The surface covered by this nanobody, on an antibiotic biosynthesis monooxygenase from Gammaproteobacteria, had two parts: a helical stretch mixing hydrophobic and charged side chains, and a neighbouring loop running into a strand with two adjacent arginines. Every structure and outcome below was computed, and nothing was measured in a laboratory.

Target sequence: MIIVHGIIPIKAAQRDKALDLARVMSEATQTEDGCISYEFYVGLRDPNTLILLQEWENMEALAGHLRTDHMRVFLDELPNVLAGQVMTRRYAVQAEPEPAKETGSPPPIIH

Starting binder: QVQLVESGGGLAKPGGSLRLSCVATGTILDAIGVGWYRQAPGKDRELVAEIFAVVFFQYADSVKGRFTISRDDAKNAVYLQMSDLKSEDTAVYYCNIENYDDDEDDDEAEDYWGQGTRVTVSS

Predicted starting complex, target first:
């Protein structure tokens, strides 16, 4: 599993455009094969900072995402709304298995 | 085939600066990621800085605010500007270009690595 998170500073004057761009990108990306999650968030203390959190099944899925038409459009428009450099972190992680739901001992069978 | 040639390493004093260059023999326009890694003696290689998908930057926490990665696609080059150097920055620095092909051949990325350029920071 690949996790990517990013900090995206946007120009205050272009906030509406940035949010629309983010919404369109999120909607298109969530339909991609291998996309586990893809969401933008707005900062509480600085509403002109977007946080992007992404989870991908593997590097192949992430690489495919980077070559989509919606990514190309996103990358073409993003510089127009950026107030600074996008800072990201990318992690290759093994998702821990969900803890088995404790089935517990069944209630004693009362005959 | 892409070959990478690093240069710009050498000896520096604490607080000094160096600029590393990595020039590719082929185009890097379609590279998924370009970056710099380093390996100190007896340690694993670690990411220093990368540019992923053109506009997404990542830095190791230990170099944030001191190092800046950049690329010049017209020159097929990747740069690492190193400032406020510390003794712990002593390592061999490697340029990396990641060029993943998504035509469904498999999950293998085409990674290209340079031979490395040594940086030594000592008083």

Residues were numbered sequentially along each chain, without an antibody numbering scheme. Each variant was built on the best design so far, called the template, and compared with it.

The predicted result of F52I/F57Q was a setback. Both substitutions removed aromatic rings from the binder's CDR2. Neither the starting design nor this variant could be placed reliably on the target, so no contacts explained the difference.

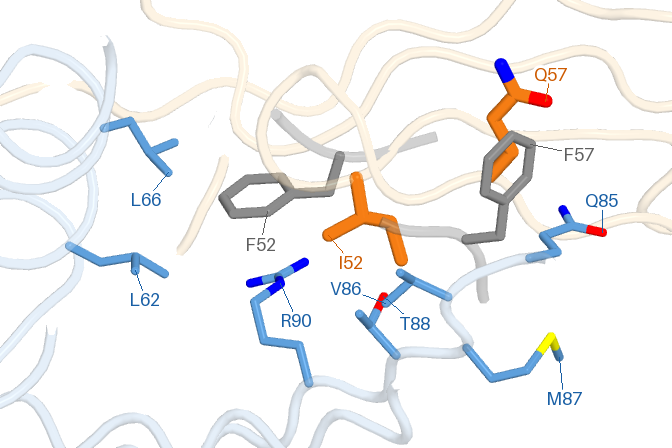
F52I/F57Q, with old side chains in gray, new ones in orange and target residues, including L62, L66, T88 and R90, in blue. In every panel, a dashed line is a polar contact in that particular model; the text follows the consensus of the predictions, so the two can differ.

With D111H in CDR3, modelled binding improved greatly. The binder now had a well-defined position, although H111 itself made no consistent contact with the target. Removing a negative charge from this very acidic loop may have altered its shape or reduced repulsion, but any such effect was indirect. This variant became the template.

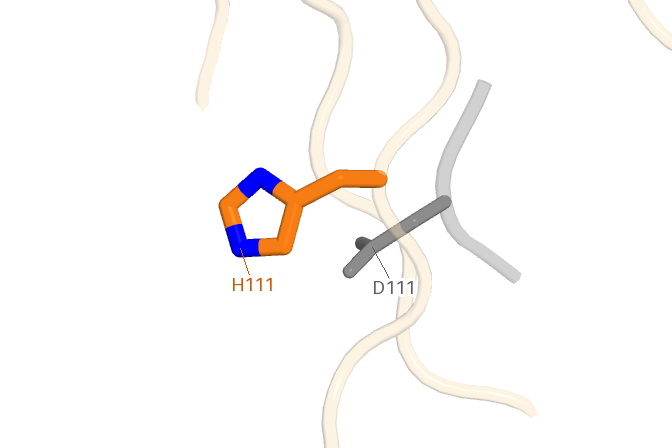
D111H, with no target residue near enough to be drawn.

The I32N/Y100M variant was expected to be less able to bind. In CDR1, I32 had rested against target M59 and L66, whereas asparagine reached only L66. In CDR3, methionine kept the contacts of Y100 with target M59 and A63 but lost E60 and a backbone hydrogen bond to R67. Binder D102 also lost its salt bridge to R67. Either substitution could have loosened the hold on the helices, and neither was kept.

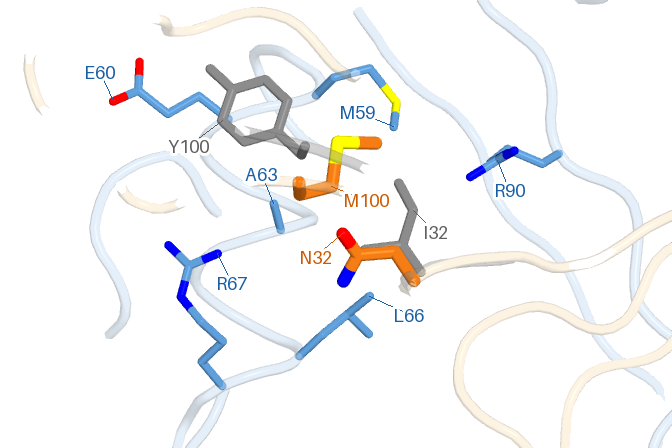
I32N/Y100M beside target M59, E60, A63, L66 and R67.

Once F52L/V55L was introduced into CDR2, the design became a tighter predicted binder. V55 had only grazed target L75, L78 and V86, while the longer leucine settled against L75, L78 and P79. At binder position 52, leucine kept the contact with target L66 but gave up L62 and R90. Better filling of the hydrophobic patch by L55 was a plausible cause, though it was never tested alone. Both leucines entered the template.

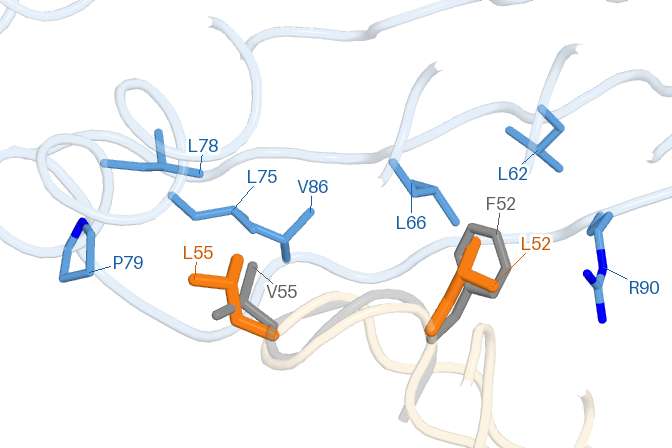
F52L/V55L among target L62, L66, L75, L78, P79 and R90.

Q58N, also in CDR2, was computed to be a neutral change. Glutamine had lain against target T88 and R89 and hydrogen-bonded to the backbone of R90. Asparagine, one carbon shorter, retained only T88, suggesting that the other interactions contributed little. The template kept Q58.

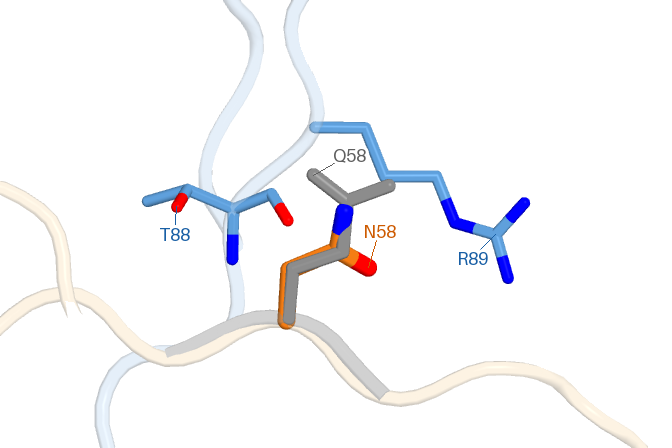
Q58N near target T88 and R89, with the old binder superimposed on the new pose.

Predicted binding worsened sharply with F57W. Binder F57 had touched target Q85 and M87 while its backbone hydrogen-bonded to those of V86 and T88, as neighbouring strands do in a sheet. With tryptophan, the binder could no longer be placed with confidence. The larger ring system may have been incompatible with that close pairing.

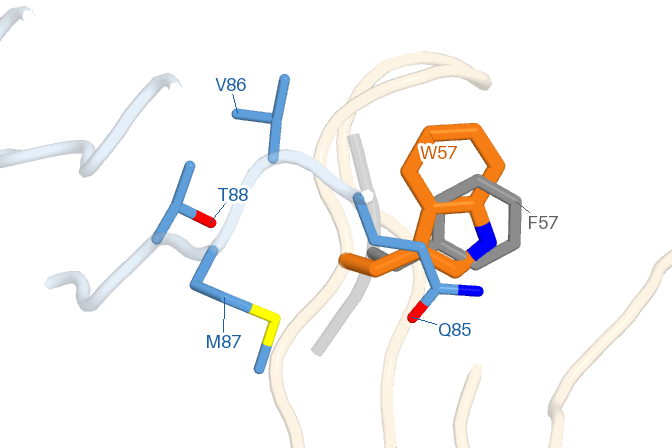
F57W alongside target Q85, V86, M87 and T88.

The E50M/L52I variant left the binder less able to bind in the model. In CDR2, E50 had formed a salt bridge with target R90, which uncharged methionine merely brushed. Binder residue 52 shifted from target L66 to R90, and binder F56 lost touch with M71. Losing the charge pair was a likely cost, even though binder D102 regained its bridge to R67, but the isoleucine may have contributed too.

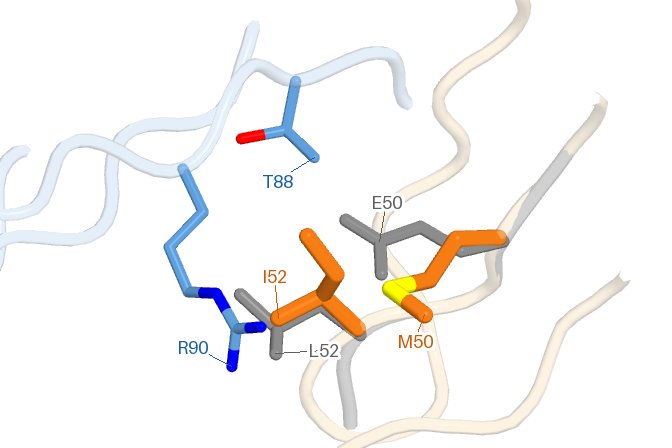
E50M/L52I near target T88 and R90, with the old binder overlaid on the new pose.

With F57R, the design became a weaker predicted binder. The backbone hydrogen bonds to target V86 and T88 survived, as did the contact with Q85, but that with M87 disappeared. Backbone pairing was apparently not the whole contribution of this position: a flat ring probably suited the methionine better than a flexible, charged chain.

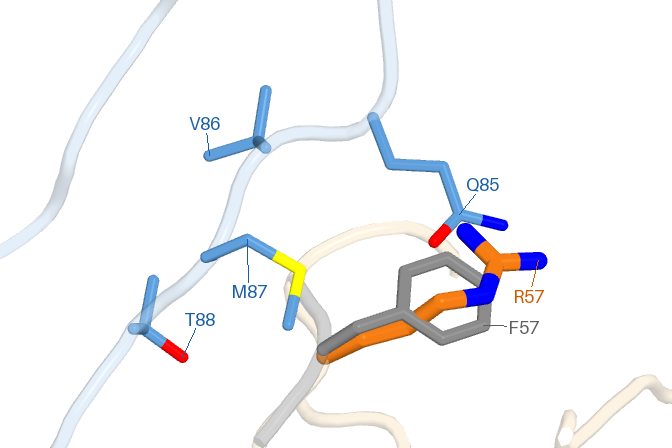
F57R alongside target Q85, V86, M87 and T88.

E98R in CDR3 was a computed setback. Glutamate had made a second salt bridge to target R90. Arginine reached target M59 but put positive charge next to R90, presumably turning attraction into repulsion. Binder L52 also lost its contact with L66, and Y100 its backbone hydrogen bond to R67.

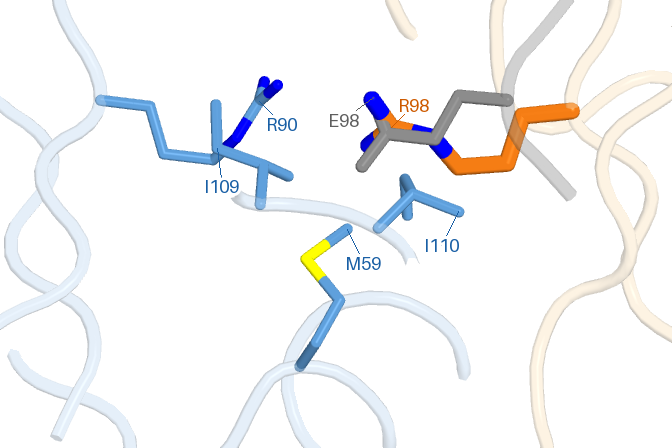
E98R with target M59, R90, I109 and I110.

Modelled binding improved with A109V, further along CDR3. Alanine had touched only target M59, while valine touched both M59 and E60 and made a backbone hydrogen bond to E60. Meanwhile binder Y100 moved its contact from E60 to R67, giving up its backbone hydrogen bond there. The slightly larger side chain seemed to seat the loop better against the helix, and V109 was carried forward.

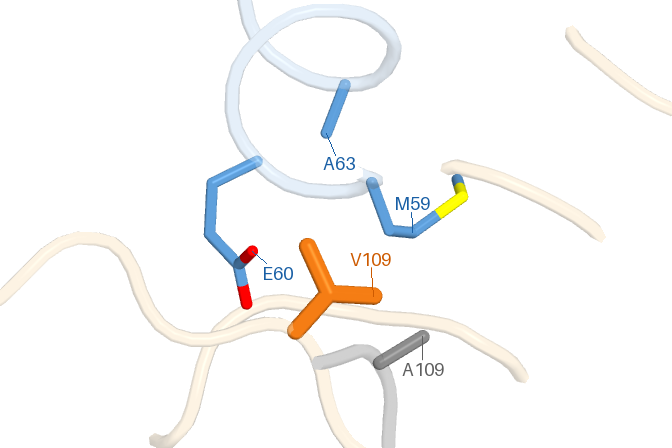
A109V beside target M59, E60 and A63.

On this new template, the Q58N variant was expected to be about as able to bind. This time asparagine kept contact with both target T88 and R89, losing only the hydrogen bond to the R90 backbone. That bond again appeared dispensable, and Q58 stayed.

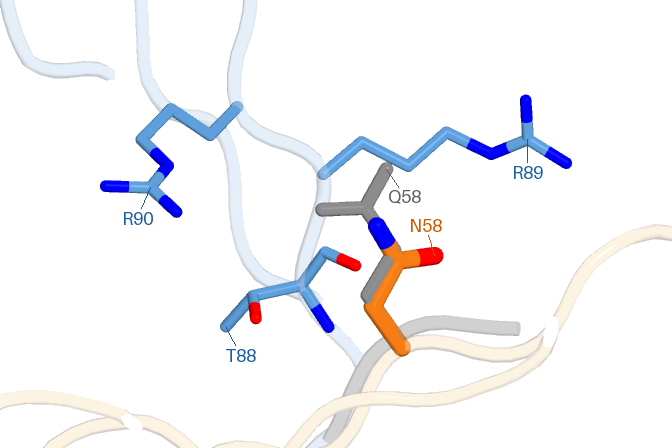
Q58N beside target T88, R89 and R90.

Once F56S/F57H was introduced, the design became a far weaker predicted binder. In CDR2, F56 had nestled among target M71, L75, V86 and T88, next to the strand pairing made by F57. With a small hydroxyl side chain and a polar ring in their places, no reliable binding position remained. The loss of hydrophobic surface probably mattered, although the two effects could not be separated.

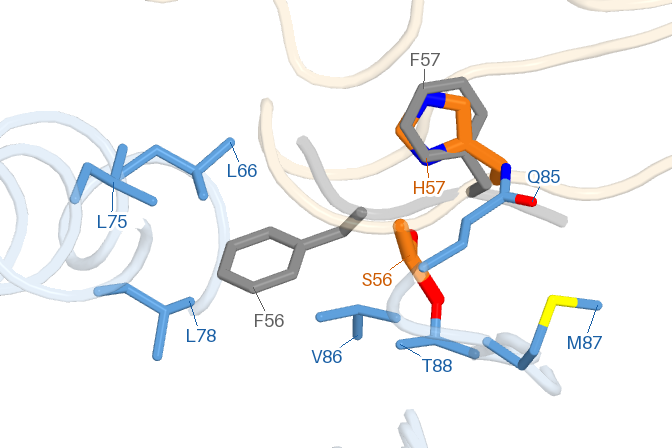
F56S/F57H among target L66, L75, L78 and Q85 through T88.

F56W/Y100M was a large predicted setback. Tryptophan kept target L75, V86 and T88, lost M71, and reached the target's I8, L52 and F74, while binder L55 lost V86. Methionine at binder position 100 held target A63 but not R67. Touching more residues did not guarantee a better fit: the bulky ring may have displaced its neighbours, or the missing aromatic at position 100 may have been costly.

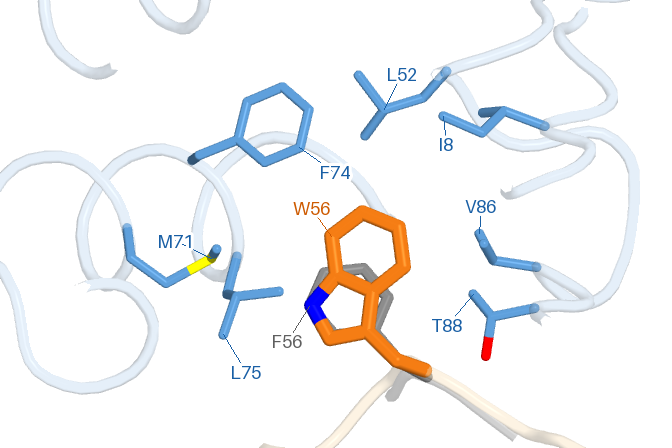
F56W among target I8, L52, M71, F74, L75, V86 and T88.

Computed binding improved with Y100F/E108R in CDR3. Phenylalanine lay against target A63 and R67 just as tyrosine had, and binder N99 gained a hydrogen bond to R67. Binder residue 108 only skimmed target E60 before and after, but reversing its charge could have eased repulsion from that glutamate or within the acidic loop. Neither substitution could be credited alone, and both joined the template.

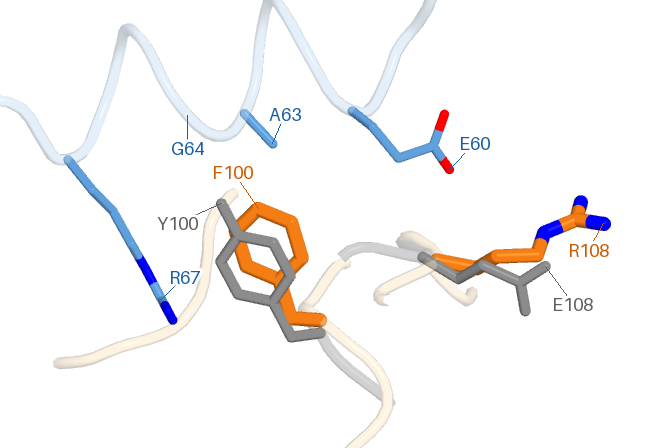
Y100F/E108R beside target E60, A63, G64 and R67.

The F57Y variant was predicted to bind about as well as the template. Tyrosine preserved the backbone hydrogen bonds to target V86 and T88 and touched M87 as well as Q85. The position thus seemed to accept a six-membered aromatic ring with or without a hydroxyl. F57 was retained.

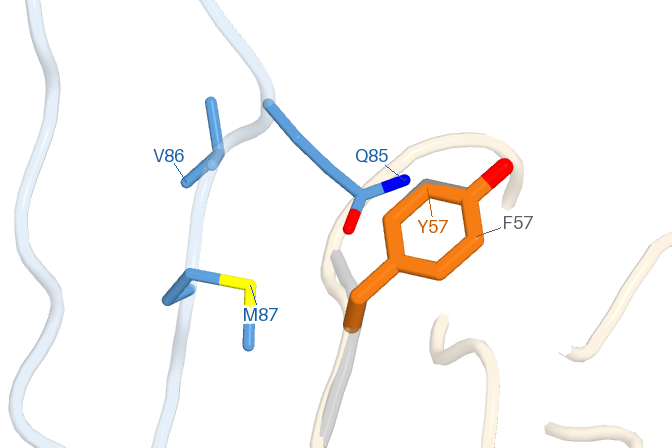
F57Y alongside target Q85, V86 and M87.

With Q58W/R108N, the design became a much weaker binder in the model. Tryptophan still touched target T88 and R89 but lost the hydrogen bond to R90, and N108 had no lasting target contact. Hydrogen bonds from binder D30 and N99 to R67, and from V109 to E60, also vanished. Since Q58N had shed the R90 bond harmlessly, tryptophan's bulk or the loss of the R108 charge was a likelier cause.

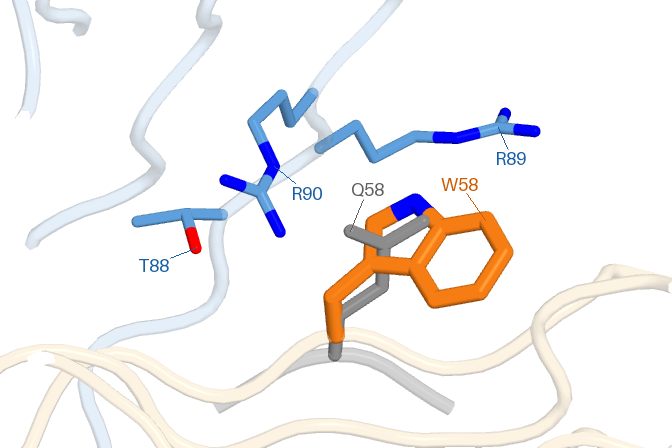
Q58W beside target T88, R89 and R90.

The best design overall carried F52L/V55L/Y100F/E108R/A109V/D111H. It had a confidently modelled interface and was predicted to bind far better than the start.

Final binder: QVQLVESGGGLAKPGGSLRLSCVATGTILDAIGVGWYRQAPGKDRELVAEILAVLFFQYADSVKGRFTISRDDAKNAVYLQMSDLKSEDTAVYYCNIENFDDDEDDDRVEHYWGQGTRVTVSS

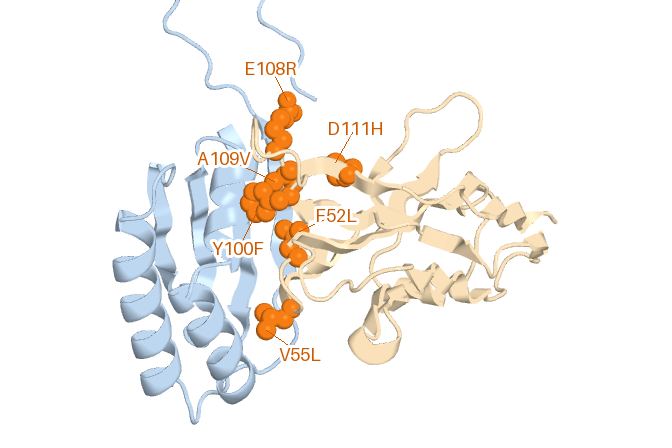
The whole final complex, with the target in pale blue, the binder in pale orange and side chains that differ from the start as orange spheres.

Taken together, the predictions favored a binder whose CDR2 paired with the target backbone at V86 and T88, with phenylalanine or tyrosine at binder position 57. Beside it, they favored leucine at 55 and phenylalanine at 56 against the hydrophobic patch around target L75, and accepted either glutamine or asparagine at 58. Acidic side chains at binder positions 50 and 98 suited target R90, while framework D61 paired with R89. On the helical side, the preferred binder set I32 and an aromatic residue at 100 against target A63 and R67, and valine at 109 against M59 and E60.

The predictions disfavored tryptophan or arginine at binder position 57 and positive charge at 98. On the weaker evidence of paired substitutions, they also disfavored tryptophan at 56 or 58, polar replacements at 32, 56 or 57, and methionine at 50 or 100. Negative charge appeared worth keeping where it met target R90, whereas the best design had shed it at positions 108 and 111.